Our starting design is a nanobody, modelled with its CDR2 and CDR3 loops against a strand and neighbouring loops of large ribosomal subunit protein bL21 from the Patescibacteria group.

Here is the target: MQAVVKIKGHQYLVGEKKIIKVSKLKAEPGAKFDFQDVLAVFNDKEFKLGDPVLAKASVEAKVLRQIRARKLTVFKYGPKTRRRVKRGFRPEYTQLEIEKIIS

And here is the nanobody: EVQLVESGGGLVQPGGSLRLSCAASGFTFGDNYAIGWVRRAPGKGEELVARYFTDYGRTSYADSVKGRFTISADISKNTAYLQMNSLRVEDTAVYYCARGEIYGGIFASTYDYWGQGTLVTVSS

This is the structural model for those sequences.
Amino acid sequence: MQAVVKIKGHQYLVGEKKIIKVSKLKAEPGAKFDFQDVLAVFNDKEFKLGDPVLAKASVEAKVLRQIRARKLTVFKYGPKTRRRVKRGFRPEYTQLEIEKIIS
Amino acid sequence: EVQLVESGGGLVQPGGSLRLSCAASGFTFGDNYAIGWVRRAPGKGEELVARYFTDYGRTSYADSVKGRFTISADISKNTAYLQMNSLRVEDTAVYYCARGEIYGGIFASTYDYWGQGTLVTVSS
Repeated sequence: MQAVVKIKGHQYLVGEKKIIKVSKLKAEPGAKFDFQDVLAVFNDKEFKLGDPVLAKASVEAKVLRQIRARKLTVFKYGPKTRRRVKRGFRPEYTQLEIEKIIS
Repeated sequence: EVQLVESGGGLVQPGGSLRLSCAASGFTFGDNYAIGWVRRAPGKGEELVARYFTDYGRTSYADSVKGRFTISADISKNTAYLQMNSLRVEDTAVYYCARGEIYGGIFASTYDYWGQGTLVTVSS
């Protein structure tokens, strides 16, 4: 069984036991989350589509760890500046294991 | 200002039934909350037995009570209920009603307000 779930404005295709990365959620490893904005649930035989969400569906997940990605270097050029600006940016993510899809 | 008041506990024989109530004030079940029933037996940790998600009326249960307990809510009375059937001695505990917030379709499985608890004793 698979689902499409919306988390912090992004859509994720999930299945039980699958691991996904989402924008950081404030939590420690082992914390549980329930995601209510389930847009679709399906398997090989049936497909349920929300309008816009499936009111009877939710996705349960467990936090595995918090991830701070490697520093990304961003260069900007503009008509009013002639020098490169080196900029550090480190996206933060929460790694989740999908435990259960309720439909 | 937020308050949860449990009632309906008592002494009951094995196989019996009880209905617990959780009357809420200072917030409304019409908004996005998770309402949970948590029990604590002497010498044991806390167990989340049932949850009600007010956004779409979803429910979930611990395996230990599935098929025997039913959580529900009456939004007009701002009250949640736990119907407990086929009670067993191991169901003896203080039962707490608790509230957690749902933000943007996300529930972090944390409860910010708790009632004072109601005692359920299952004994022959």

Numbering runs sequentially along each chain, with no antibody scheme. In CDR3, G105 and F107 pair backbone to backbone with target Q36 and D34. I106 rests on target F33 and F35, A108 on target F33, and S109 hydrogen-bonds to target K32 and D34.

In CDR2, R51 forms salt bridges with target D34 and E60, F53 and D55 lean on target Q36, Y56 lies against target V53 and A55, and R58 hydrogen-bonds to the target's loop backbone.

Every structure and outcome here comes from computation, not measurement. Each round compares a variant with the best design so far, the parent.

## Round 1

The predicted effect of F107->Y/A108->R on binding is a large reduction. In the parent, these residues lie against target D34 and F33, but the variant cannot be placed reliably. Arginine may be too bulky for alanine's spot, though we cannot separate the two swaps.

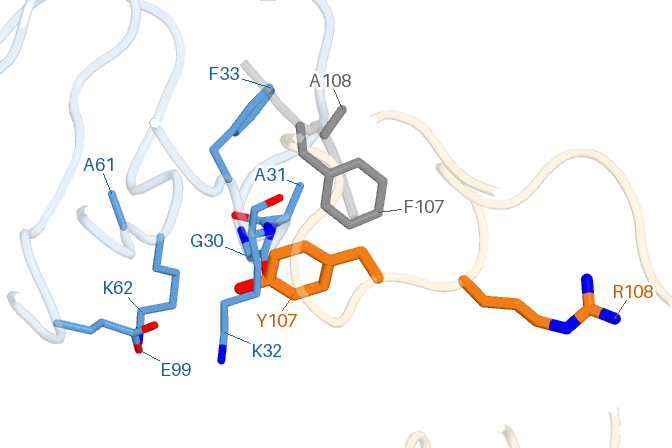
F107->Y/A108->R is laid onto the parent's pose near target K32 and F33, with old side chains gray, new ones orange and target residues blue. Here and below, any dashes link polar atoms that lie close in one sampled model; the discussion ignores those that don't recur across predictions.

## Round 2

Swap in Y52->I/Y56->R and the nanobody ends up a far stronger predicted binder. Position 52 makes no lasting contact either way. Where tyrosine rested on target V53 and A55, R56 hydrogen-bonds to target Q36 and the backbone of target A55. A long hydrogen-bond donor plausibly suits these loops, although neither swap is tested alone.

The neighbours rearrange too: R51 loses its salt bridges, R58 gains one with target D34, and binder I102 replaces F53 against target Q36. Both swaps carry forward.

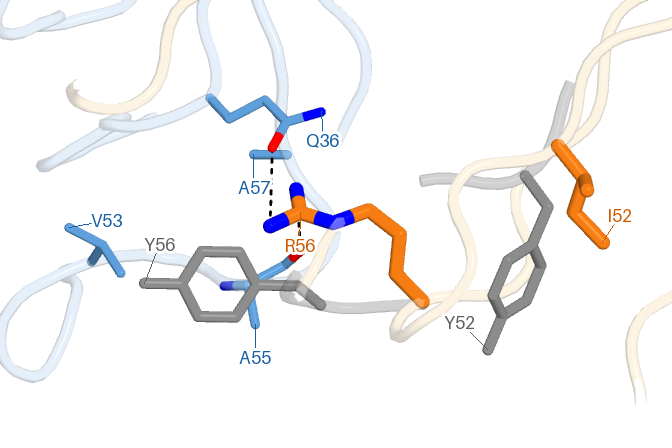
Y52->I/Y56->R is shown with target Q36, V53, A55 and A57.

## Round 3

Owing to R56->K/F107->L, the modelled complex weakens sharply. No trustworthy pose emerges. Lysine keeps the charge but may not reproduce arginine's bonds to target Q36 and A55, while leucine removes the ring lying on target D34. Either could matter.

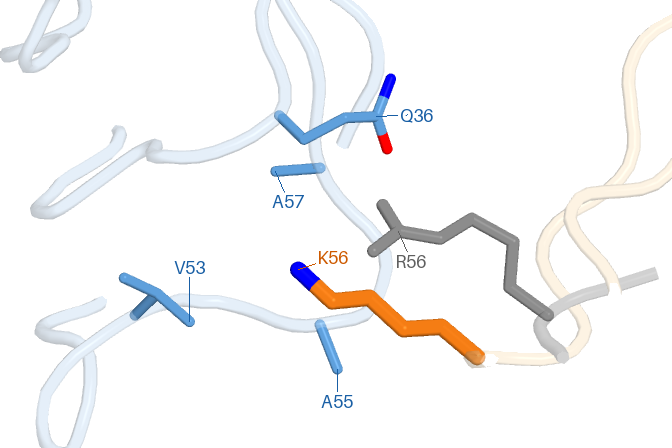
R56->K is shown with target Q36, V53, A55 and A57.

## Round 4

If the binder takes on I106->V/S109->E, we expect its engagement with the target to be impaired. Valine still reaches target F33 and F35, with one carbon fewer. Glutamate loses serine's hydrogen bond to the backbone of target K32. That is the visible loss, but the smaller valine may also contribute.

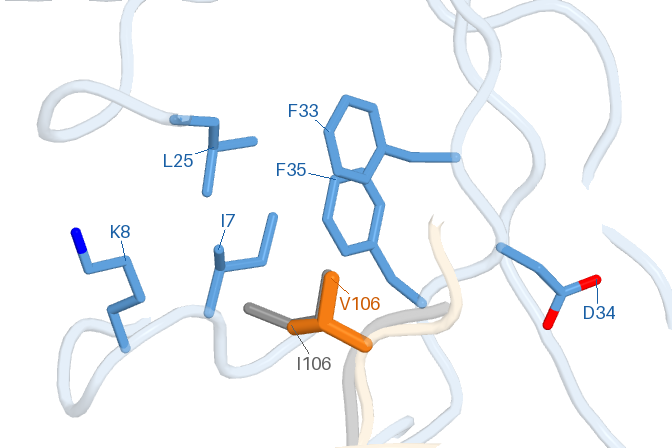
I106->V is shown with target I7, L25, F33 and F35.

## Round 5

The sequence containing N32->K/R56->T is predicted to bind about as tightly as the parent, which we keep. Both binder positions give up hydrogen bonds to target Q36, and threonine only grazes target A55. The contacts don't explain why this costs so little, but arginine at 56 is evidently replaceable in this pairing.

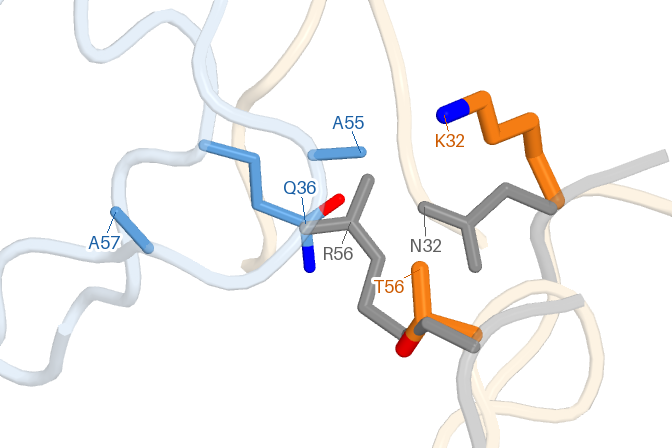
N32->K/R56->T is shown with target Q36, A55 and A57.

## Round 6

Judged against the parent, the computed effect of F53->N/I106->W is a steep drop in binding. The variant has no dependable placement. Asparagine removes a ring from beside target D34, and tryptophan may be too large for isoleucine's seat on target F33 and F35.

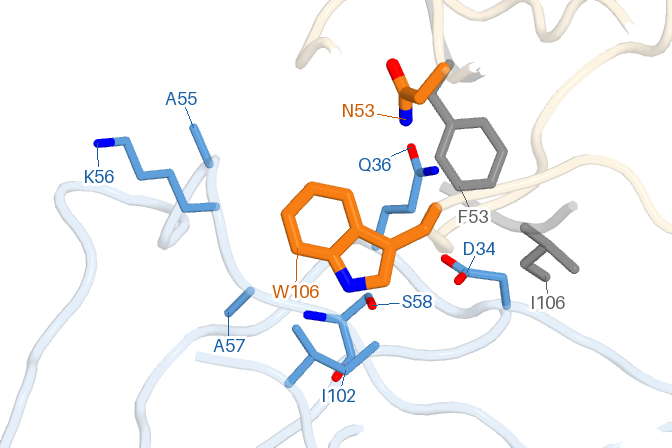
F53->N/I106->W is laid onto the parent's pose, with target D34, Q36 and A55 among the residues drawn.

## Round 7

Swap in R56->T/G105->R and predicted binding ends up far weaker. R105 keeps the backbone bond to target Q36 and adds a salt bridge with target D37, and R51 regains its salt bridges. T56, however, has no stable hold on the target.

So added contacts need not mean a better design. Threonine was tolerated in round 5, which casts suspicion on losing the flexible glycine, but it had a different partner there.

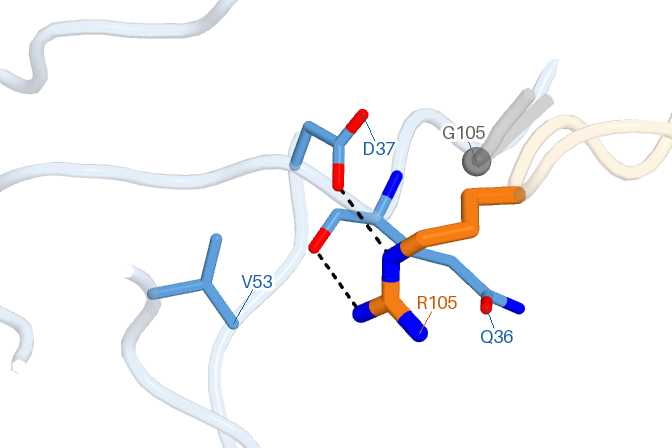
G105->R is shown with target Q36, D37 and V53.

## Round 8

With I106->W/S109->E, the modelled complex weakens greatly, and its arrangement is uncertain. Round 4 had the same glutamate with valine at 106 and suffered less, so tryptophan is the poorer choice in this background. Crowding against target F33 and F35 is a reasonable guess.

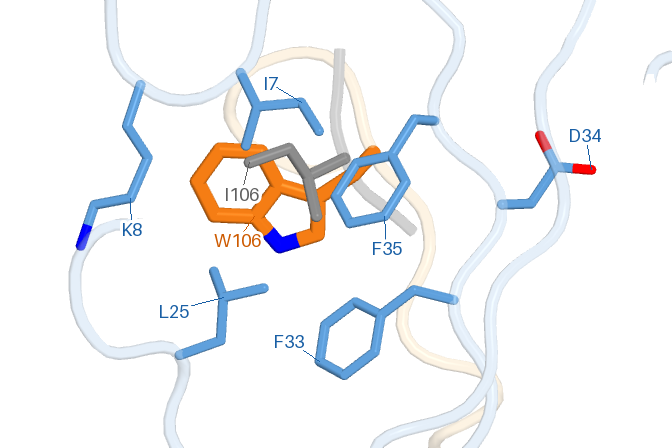
I106->W is shown with target I7, L25, F33 and F35.

## Round 9

If the binder takes on D55->K/G104->K, its engagement is predicted to be enhanced. Neither lysine grips the target: before and after, position 55 has no persistent contact and 104 only brushes target D37. Nearby, though, R56 settles against target A55 and gains hydrogen bonds to the backbone of target Q36 and A57.

The pair may adjust the loops, or its added positive charge may suit the target's nearby acids. Both swaps join the parent.

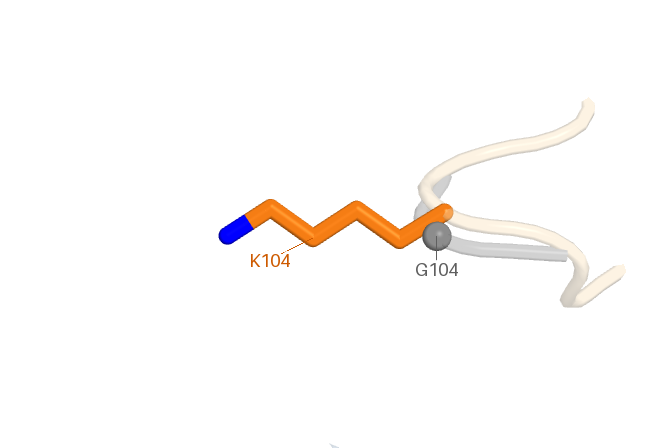
G104->K is shown with no target residue close enough to draw.

## Round 10

The sequence containing R56->N/F107->I is predicted to bind much more loosely than the new parent. We have no credible pose to inspect. Asparagine is probably too short to span target Q36, A55 and A57 as arginine does, and branched isoleucine may fit poorly against target D34.

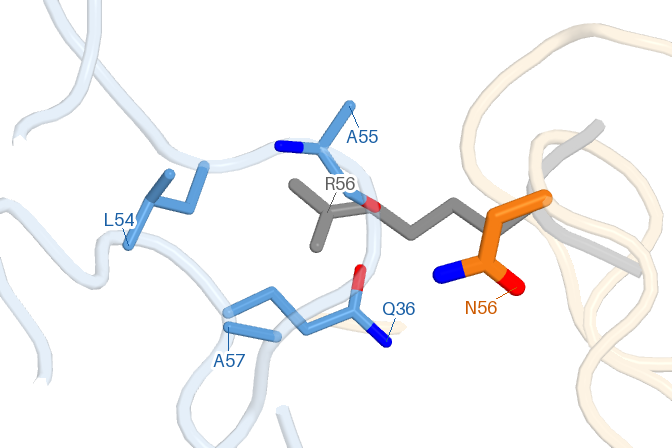
R56->N is laid onto the parent's pose beside target Q36, L54, A55 and A57.

## Round 11

The effect of R56->L/I102->L on computed binding is a large reduction. L56 has no side-chain donors, so arginine's hydrogen bonds give way to glancing contact with target Q36 and A55. Binder L102 sits more snugly on target Q36 than isoleucine did, apparently without making up the difference.

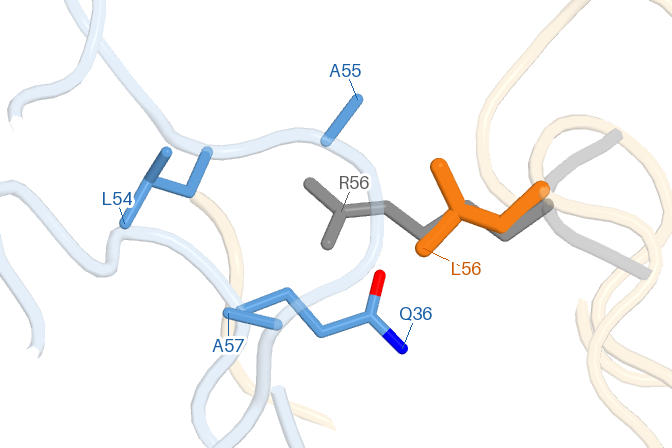
R56->L is shown with target Q36, L54, A55 and A57.

## Round 12

Swap in R58->D/I102->H and we get a much weaker predicted binder, with no reliable pose. The parent's R58 forms a salt bridge with target D34, hydrogen-bonds to target S58 and rests on the target's own I102. Aspartate would likely repel target D34. The histidine replaces a residue that only skims target Q36, and its share is unknown.

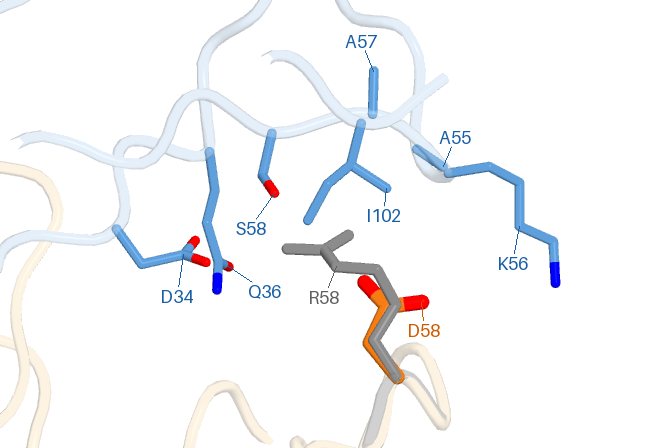
R58->D is laid onto the parent's pose near target D34, S58 and I102.

## Round 13

Owing to R58->S/G105->F, the modelled complex weakens severely. Again the binder's position is unresolved. Serine cannot supply the salt bridge to target D34, and phenylalanine adds bulk where glycine's backbone meets target Q36, so both swaps are suspects.

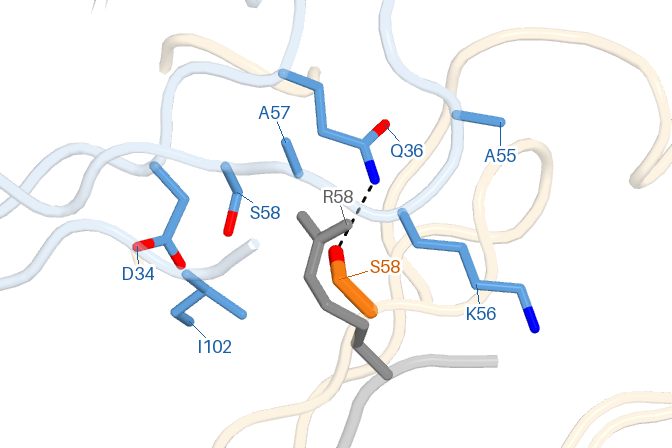
R58->S is shown with target D34, Q36, S58 and I102.

## Round 14

If the binder takes on F53->Y/R56->N, its engagement is expected to be badly impaired. Tyrosine gains a hydrogen bond to target D34, but N56 keeps only the bond to the backbone of target A55. The binder also shifts, and F107 no longer rests on target D34. Those losses seem to outweigh the new bond.

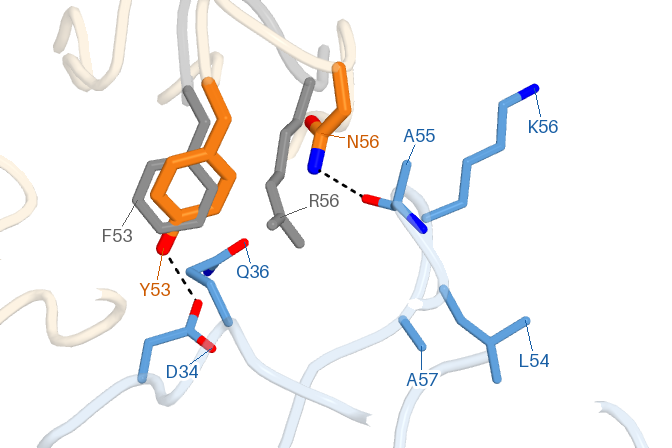
F53->Y/R56->N is shown with target D34, Q36, A55 and A57.

## Round 15

The sequence containing R56->N/F107->Y binds far more loosely in the prediction. Y107 preserves phenylalanine's contacts with target D34. N56 bonds to target A55 and K56 but lets go of target Q36 and A57. That points toward position 56, without clearing the tyrosine.

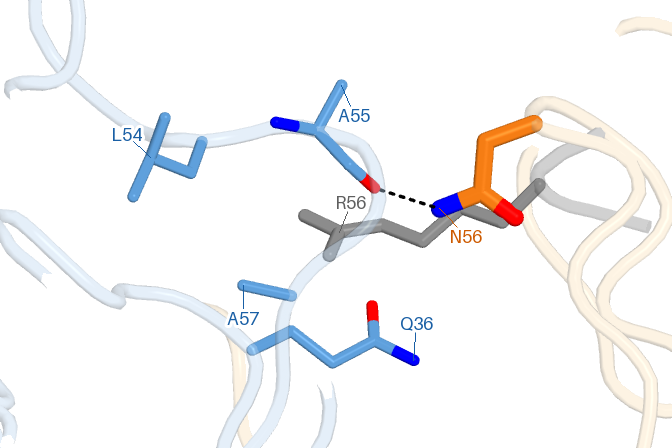
R56->N is shown with target Q36, L54, A55 and A57.

## Round 16

Against the parent, the predicted effect of R58->L/I102->L is reduced binding. L58 trades arginine's polar bonds for a resting place on target K56. R51 takes over the salt bridge to target D34, and F53 and L102 lean on target Q36, perhaps softening the loss. Meanwhile R56 slips from target A55 and A57, suggesting that the two arginines work together.

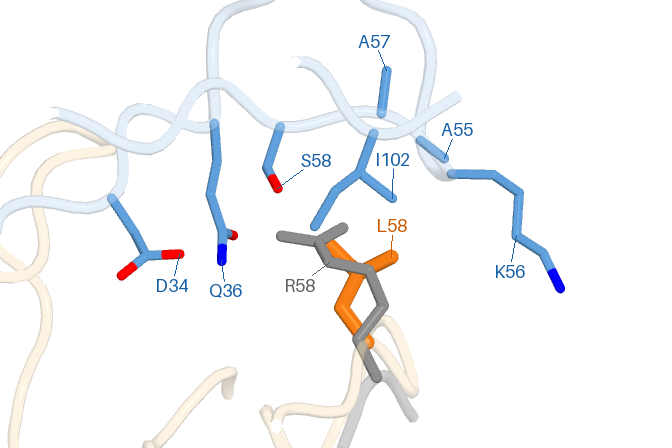
R58->L is shown with target D34, K56, S58 and I102.

## What this target wants

The best design is the round 9 variant, carrying Y52->I/D55->K/Y56->R/G104->K. It is predicted to bind far better than the start, with moderate confidence in its modelled interface.

Here is its sequence: EVQLVESGGGLVQPGGSLRLSCAASGFTFGDNYAIGWVRRAPGKGEELVARIFTKRGRTSYADSVKGRFTISADISKNTAYLQMNSLRVEDTAVYYCARGEIYKGIFASTYDYWGQGTLVTVSS

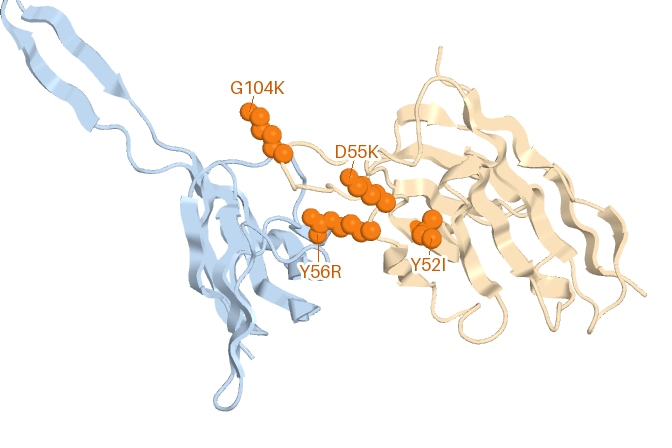
The final complex shows the target in pale blue and the binder in pale orange, with side chains that differ from the start as orange spheres.

The predictions favor a CDR3 that lies closely along target K32 to Q36. That means glycine at 105, a medium-sized hydrophobic side chain at 106, phenylalanine at 107, and small residues at 108 and 109, with serine bonding to the target backbone.

In CDR2, they favor phenylalanine at 53 and two arginines: R56 for target Q36 and the loop backbone, and R58 for target D34 and S58. From CDR1, N32 also bonds to target Q36. I52, K55 and K104 belong to favored pairs despite little direct contact, and their separate contributions are unknown.

The variants to avoid put bulk at 105, 106 or 108, put an acid at 58 or 109, or replace F53, F107 or either arginine, with N32->K/R56->T the neutral exception. Because the swaps come in pairs, these predicted preferences are firmer for the combinations than for any single residue.